# Side-chain edits in a nanobody against a Cellulomonas YbjN domain-containing protein

The site on this YbjN domain-containing protein from Cellulomonas posed a problem of mixed chemistry. Small and hydrophobic helix residues lay among tryptophans, acidic loops, a histidine and an arginine, so a binder had to cover nonpolar surface without leaving buried polar groups unpaired. Every structure and binding outcome described here was computed, not measured.

Target sequence: MPPDTIPTDEVPMSTDAPEHELHPFAMSRVGARLDEHGDAYQVDGEGNLIGQWDAHLFRFFSLGNDGEVLQIRGRWARELPRSEFGAVLFAANGWADNVIWPKIYVRVEDDIVRVYTEHSVDYTHGVTDAQLDLHIRCGLGASLGFFQALDEQYPADE

Starting nanobody: QVKLEESGGGLVQAGGSLRLSCAASGSTDRVFAQGWFRQAPGKEREFVADIFWSSKSTYYADSVKGRFTIYRDNYKNTVYLQMNSLKPEDTAVYYCNALFYNDPGEYWGQGTQVTVSS

Predicted complex (target, then binder):
């Protein structure tokens, strides 16, 4: 039985407003939401959105057989030598153990340690503009908070 | 229980300034996004400004760029909206909004009225 006891403040909005109507997911809608929010991004040759938030790379993918899954994938701007893999993995696991978002993984790519986040949502049955705004803010904001924590633990020299 | 409390609204003449505050309480969880939205009578709620936990970047609706500034207090869970060069069309109820890592859901304040007279 799902809990309905999670406290929320009252939201003074009509359920008939256009932002609460369900529409099919499309990457063009992600672009529109980013434009309204004032974010900068580019569209790549495959229709994915790509940009930088606080110097960290983010890509927005449309996944699934019908393009019904939004995935927001972040990459931490710092690159560390392979010798840091264990320490970074330990820090990343500690963060992940204490939050519900985002998905976090650490990889070694050509002797470079890289840290990734992912936030994915299945829109098989559509999504409202309000929900899409919320999911994008979550995917970006939760990832950026984690990356800031890494920046503080691994400050740039000088 | 998480609670967001807005303050600082009021009546001001066109060209004037106000500063809104939004204090978050009732959670030890970390906030990762906090922002401001507004709703004028008979209109849909609209985005005004946003700040992410990283606080390296702030975001604004086109209608308020250059006039409004969002910033956070480094020592408490409080976000401010400095509103300069106010216009009658800025008249609205202003709502604070916040997202937390482990208190899932979108949290809203009760709103504070801003009225800009000509």
């Amino acid at each position: 039985m799902p809990p309905d006891t999670i406290p929320t403040d009252e939201v003074p909005m009509s359920t008939d407003a256009p932002e609460h109507e369900l529409h099919p997911f499309a990457m063009s809608r992600v672009g529109a939401r980013l434009d309204e929010h004032g974010d900068a991004y580019q569209v790549d040759g495959e229709g994915n959105l790509i940009g930088q938030w606080d110097a960290h790379l983010f890509r927005f993918f449309s996944l699934g057989n019908d393009g019904e899954v939004l995935q927001i994938r972040g990459r931490w701007a710092r690159e560390l030598p392979r010798s840091e893999f264990g320490a970074v993995l330990f820090a990343a696991n500690g963060w992940a153990d204490n939050v519900i978002w985002p998905k976090i993984y650490v990889r070694v790519e050509d002797d470079i340690v890289r840290v990734y986040t992912e936030h994915s949502v299945d829109y098989t049955h559509g999504v409202t503009d309000a929900q899409l705004d919320l999911h994008i803010r979550c995917g970006l904001g939760a990832s950026l908070g984690f990356f800031q924590a890494l920046d503080e633990q691994y400050p740039a020299d000088e | 229980q998480v609670k967001l409390e807005e303050s600082g609204g009021g009546l001001v003449q066109a060209g004037g300034s106000l500063r809104l505050s939004c204090a978050a309480s009732g959670s030890t969880d970390r906030v990762f996004a906090q922002g401001w939205f507004r709703q004028a009578p008979g209109k849909e709620r609209e985005f005004v400004a946003d700040i992410f936990w990283s606080s390296k970047s702030t975001y604004y609706a086109d209608s308020v760029k250059g006039r409004f500034t969002i910033y956070r207090d480094n020592y408490k869970n409080t976000v401010y909206l400095q509103m300069n060069s106010l216009k009658p069309e800025d008249t609205a109820v202003y709502y604070c909004n916040a997202l937390f890592y482990n208190d899932p859901g979108e949290y809203w304040g009760q709103g504070t009225q801003v009225t800009v007279s000509s």

Residues are numbered sequentially along each chain, not by an antibody scheme. Each mutant was made from the best design so far and compared with it, and only improvements were carried forward.

## F32E+S54T

The model suggested that F32E+S54T left affinity far lower than before. Binder Phe32 in CDR1 had rested on target Trp101, Cys138, Gly141 and Ala142, while Ser54 in CDR2 had hydrogen-bonded to target Asp54 and Gln148. No reliable complex emerged. A carboxylate on that nonpolar patch was a plausible cause, although neither edit was tested alone.

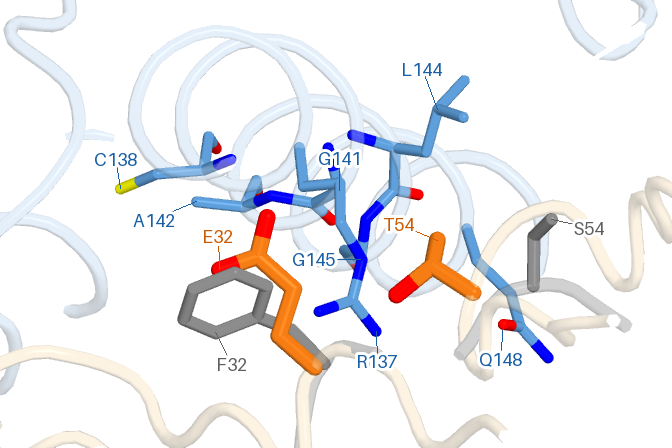
F32E+S54T laid onto the earlier pose, with old side chains gray, new ones orange, and target residues including Cys138, Gly141 and Gln148 blue. In every panel, a dashed line is a polar contact in that particular model; the text counts only contacts that most of the models share.

## Y101K

With Y101K, predicted binding was much poorer. Tyr101 in CDR3 had lain against target Trp95, Val99 and Ala142 and hydrogen-bonded to the Ala142 backbone. The mutant could not be placed with confidence, probably because a flexible cation was a poor substitute for a ring among hydrophobic neighbors.

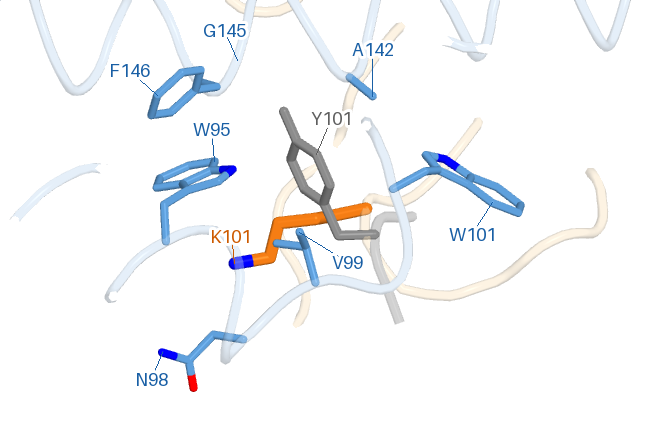
Y101K beside target Trp95, Val99 and Ala142.

## W53P+K56D

The W53P+K56D mutant's predicted affinity increased, and both CDR2 edits were kept. Binder Trp53 had only grazed target Gly145 and Gln148, whereas binder Lys56 had touched target Asp54 and formed a salt bridge with Asp151. Neither replacement made a lasting contact. Binder Ser55 now met target Asp54, and binder Asn102 lost its hydrogen bond to the target Ile100 backbone. These contacts did not readily explain the gain.

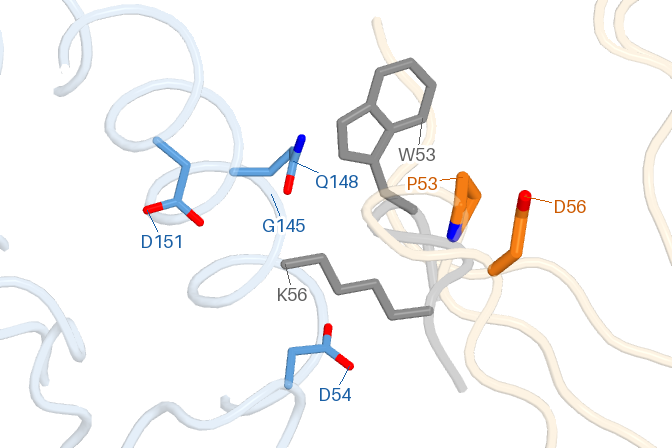
W53P+K56D near target Asp54, Gly145, Gln148 and Asp151.

## F100H

The model indicated that F100H raised affinity, and the edit was carried forward. Both rings at this CDR3 position merely brushed target Trp101. However, binder Arg30 gained a hydrogen bond to the target Asn98 backbone, and binder Tyr101 gained a backbone-to-backbone bond with target Ile100, suggesting an indirect effect on loop seating.

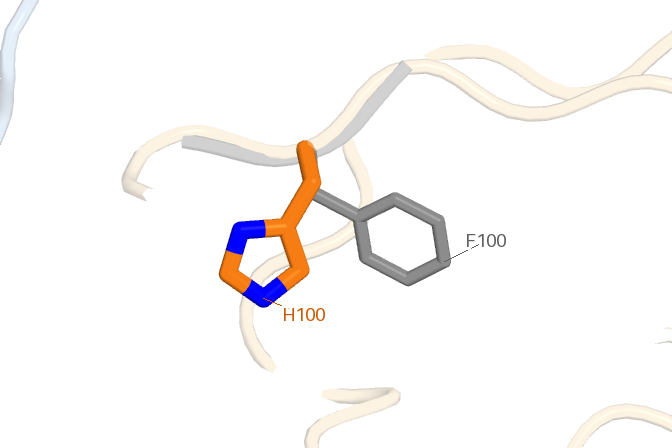
F100H, with no target residue close enough to be drawn.

## S57H

Once S57H was made, binding was expected to be much poorer. This CDR2 histidine kept the serine's hydrogen bond to target Asp54 and added contact with target Trp53. Among other shifts, binder Phe47 left target His37, and binder Asp62 approached the like-charged target Glu36. The larger side chain may have displaced the nanobody.

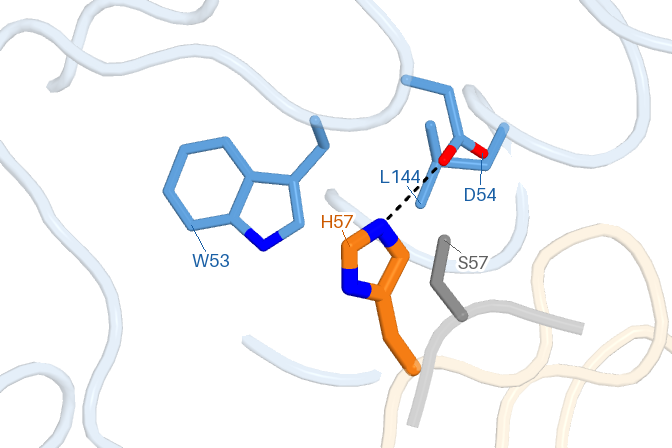
S57H beside target Trp53, Asp54 and Leu144.

## F32I+S54K

The F32I+S54K mutant's computed affinity decreased. Binder Ile32 retained the phenylalanine's partners, while binder Lys54 touched target Gly145 and Gln148 instead of Leu144 and Gln148. Binder Pro104 lost contact with target Ile100. A branched side chain may have covered the helix less well than a flat ring, but the lysine could also have been responsible.

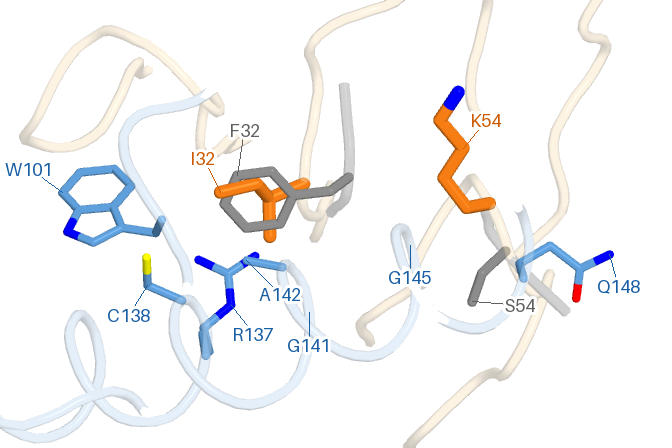
F32I+S54K with target Trp101, Cys138, Gly145 and Gln148.

## D50S+P104A

The model put affinity far lower after D50S+P104A. Asp50 in CDR2 had hydrogen-bonded to target His37 and formed a salt bridge with Arg137, and Pro104 in CDR3 had leaned on target Ile100 and Trp101. No dependable binding mode remained, which could have reflected the lost charge, the lost ring or both.

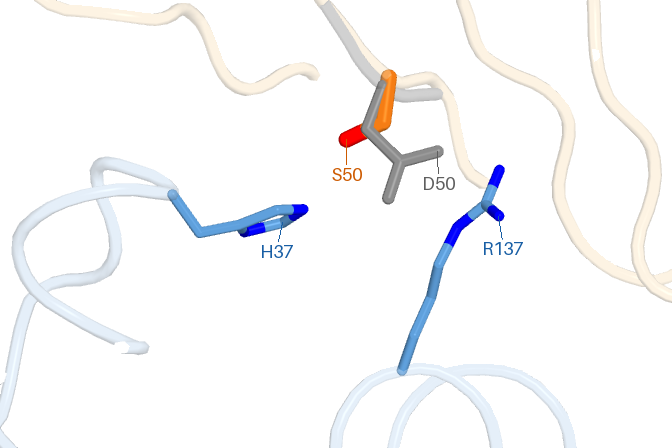
D50S laid onto the earlier pose, with target His37 and Arg137.

## S54Y+E106I

With S54Y+E106I, much poorer binding was predicted. Binder Tyr54 exchanged the serine's contact with target Leu144 for Gly145, and Ile106 in CDR3 still touched target Leu134. Binder Tyr59 gained a hydrogen bond to target Trp53, but binder Asp50 lost its bond to target His37, so the damage may have arisen away from the edited positions.

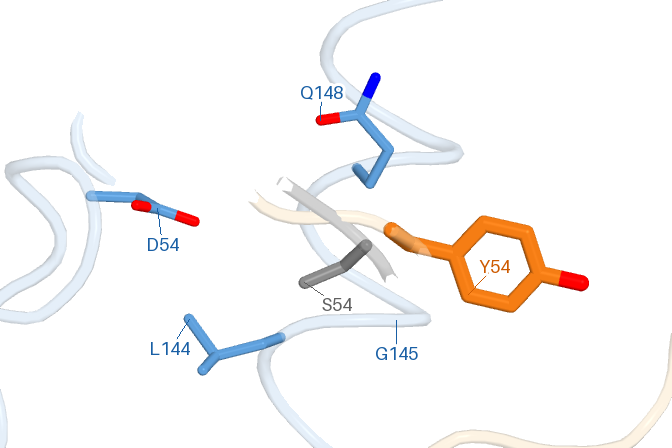
S54Y near target Asp54, Leu144, Gly145 and Gln148.

## S54L+E106Y

The S54L+E106Y mutant's modelled affinity fell sharply. Binder Ser54 had sat against target Leu144 and Gln148, and binder Glu106 against target Leu134. Both replacements were bulkier and less polar, but the complex was too uncertain to show which mattered.

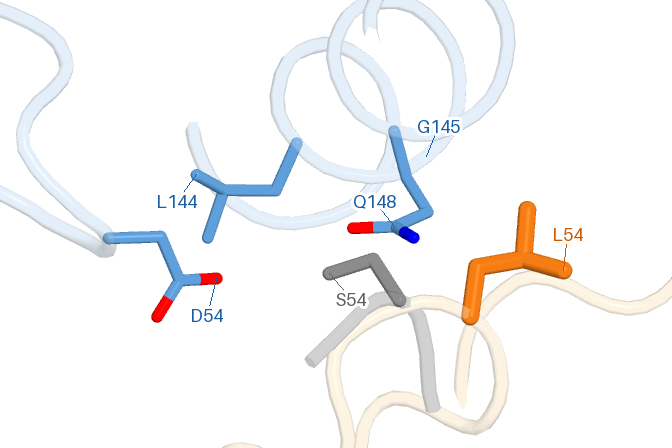
S54L near target Asp54, Leu144 and Gln148.

## D50L+Y59F

The model suggested that D50L+Y59F greatly lowered affinity. Leucine could not reproduce binder Asp50's polar bonds to target His37 and Arg137. Phenylalanine removed the hydroxyl of CDR2 Tyr59, which had lain against target His37, Asp39 and Trp53. Either loss might explain why no convincing complex formed.

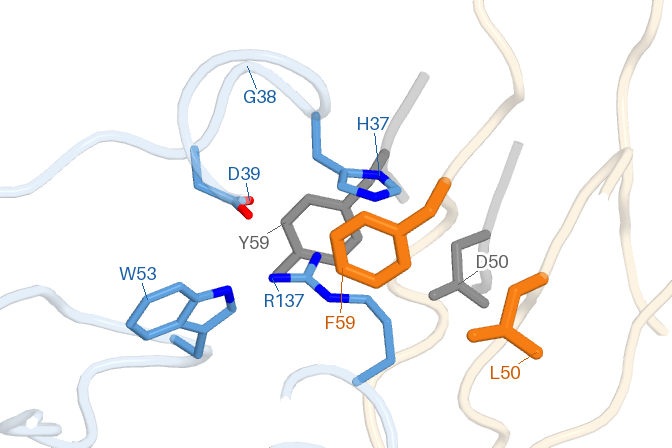
D50L+Y59F with target His37, Asp39, Trp53 and Arg137.

## S55P+E106F

After S55P+E106F, binding was expected to be far weaker. Binder Ser55 had hydrogen-bonded to target Asp54, a bond that proline cannot donate, and phenylalanine replaced the binder glutamate beside target Leu134. The nanobody had no well-defined placement, and the two effects could not be separated.

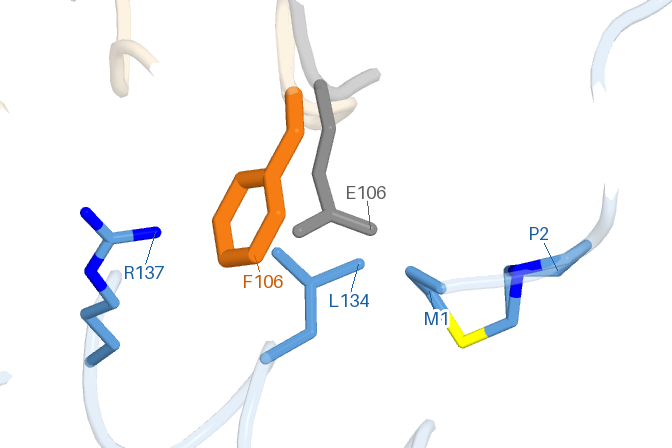
E106F laid onto the earlier pose, with target Met1, Pro2, Leu134 and Arg137.

## F52G

The F52G mutant's predicted affinity decreased. Phe52 in CDR2 had covered target Leu140, Gly141 and Leu144, whereas glycine made no persistent contact. Binder Pro53 came against target Leu144 and Gly145, but binder Ser54 lost its packing. The rearranged loop apparently could not make up for the missing ring.

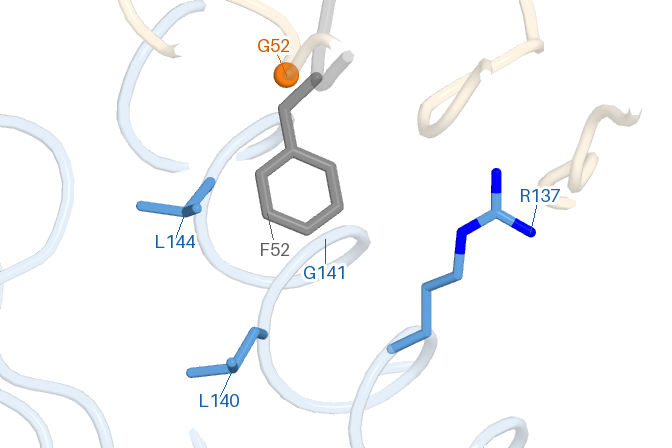
F52G facing target Arg137, Leu140, Gly141 and Leu144.

## Y101W

According to the model, Y101W left affinity far lower. The new binder tryptophan kept the tyrosine's packing partners and reached target Gly145, but the hydrogen bonds to the backbone of target Ala142 and Phe146 disappeared. Together with Y101K, this suggested a need for a ring of tyrosine's size bearing a hydroxyl.

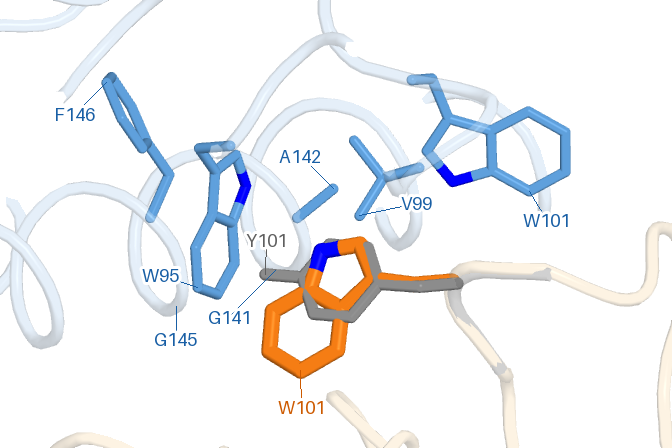
Y101W among target Trp95, Val99, Ala142, Gly145 and Phe146.

## F32P

With F32P, computed binding was much poorer. The binder ring that had spanned target Trp101, Cys138, Gly141 and Ala142 was gone, and no trustworthy complex was obtained. Proline probably lacked the reach to cover this patch and may also have distorted CDR1.

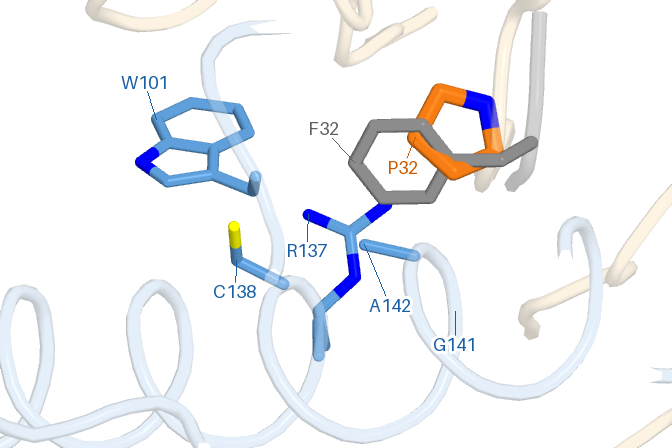
F32P facing target Trp101, Cys138, Gly141 and Ala142.

## P104G

The P104G mutant's predicted affinity dropped steeply. Binder Pro104 had pressed against target Ile100 and Trp101, which glycine scarcely reached, and binder Ala33 and Glu44 also lost contacts. Proline likely supplied both nonpolar surface and stiffness to CDR3.

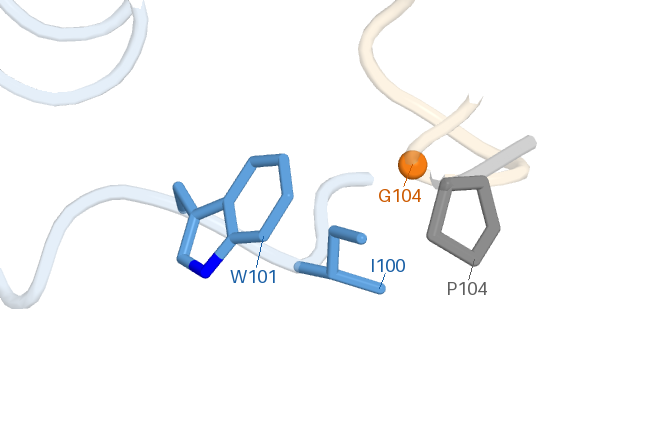
P104G beside target Ile100 and Trp101.

## F32W+N97H

The model indicated much lower affinity for F32W+N97H. The edits enlarged binder Phe32 on its nonpolar patch and replaced Asn97 in CDR3, which had hydrogen-bonded to target Arg137. The mutant could not be reliably positioned, possibly because of crowding at either site.

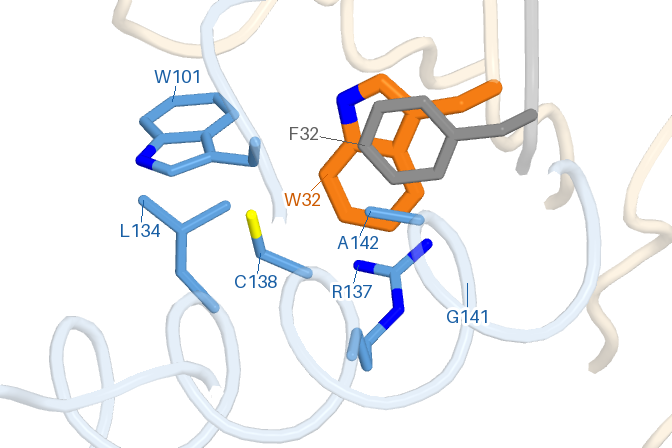
F32W near target Trp101, Arg137, Cys138 and Ala142.

## D50G+S55Q

With D50G+S55Q, binding was predicted to be far poorer. Glycine removed the binder carboxylate paired with target His37 and Arg137, while glutamine lengthened the side chain bonded to target Asp54. As in the other Asp50 mutants, no credible complex emerged, although each carried a second edit.

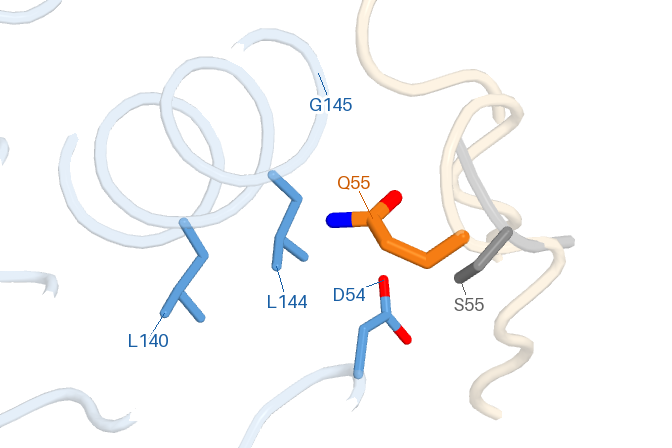
S55Q laid onto the earlier pose, with target Asp54, Leu140, Leu144 and Gly145.

## The final design and what the predictions favored

The best design overall carried W53P+K56D+F100H and was predicted to bind far better than the starting nanobody.

Final sequence: QVKLEESGGGLVQAGGSLRLSCAASGSTDRVFAQGWFRQAPGKEREFVADIFPSSDSTYYADSVKGRFTIYRDNYKNTVYLQMNSLKPEDTAVYYCNALHYNDPGEYWGQGTQVTVSS

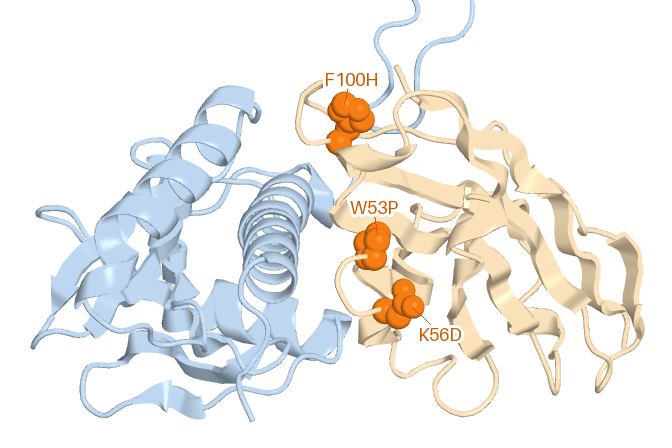
The final complex, with the target pale blue, the binder pale orange and the side chains that differ from the start as orange spheres.

The predictions favored rings over the target's nonpolar surface. Single edits supported binder Phe32 and Phe52 on the helix around target Gly141, binder Pro104 against target Ile100 and Trp101, and binder Tyr101, which combined packing with hydrogen bonds to the target backbone.

At the polar edge, the predictions favored an aspartate at binder position 50 for target His37 and Arg137, and small serines at binder positions 54, 55 and 57, the last two bonding to target Asp54. Of these, only Ser57 was tested alone. The gains came from loop positions that ended with little or no target contact.

The modelled preference was therefore to vary the periphery and preserve the core. Changes to avoid were removing or enlarging the core rings, placing charge on their nonpolar patches, neutralizing binder Asp50 and adding bulk at the CDR2 serines.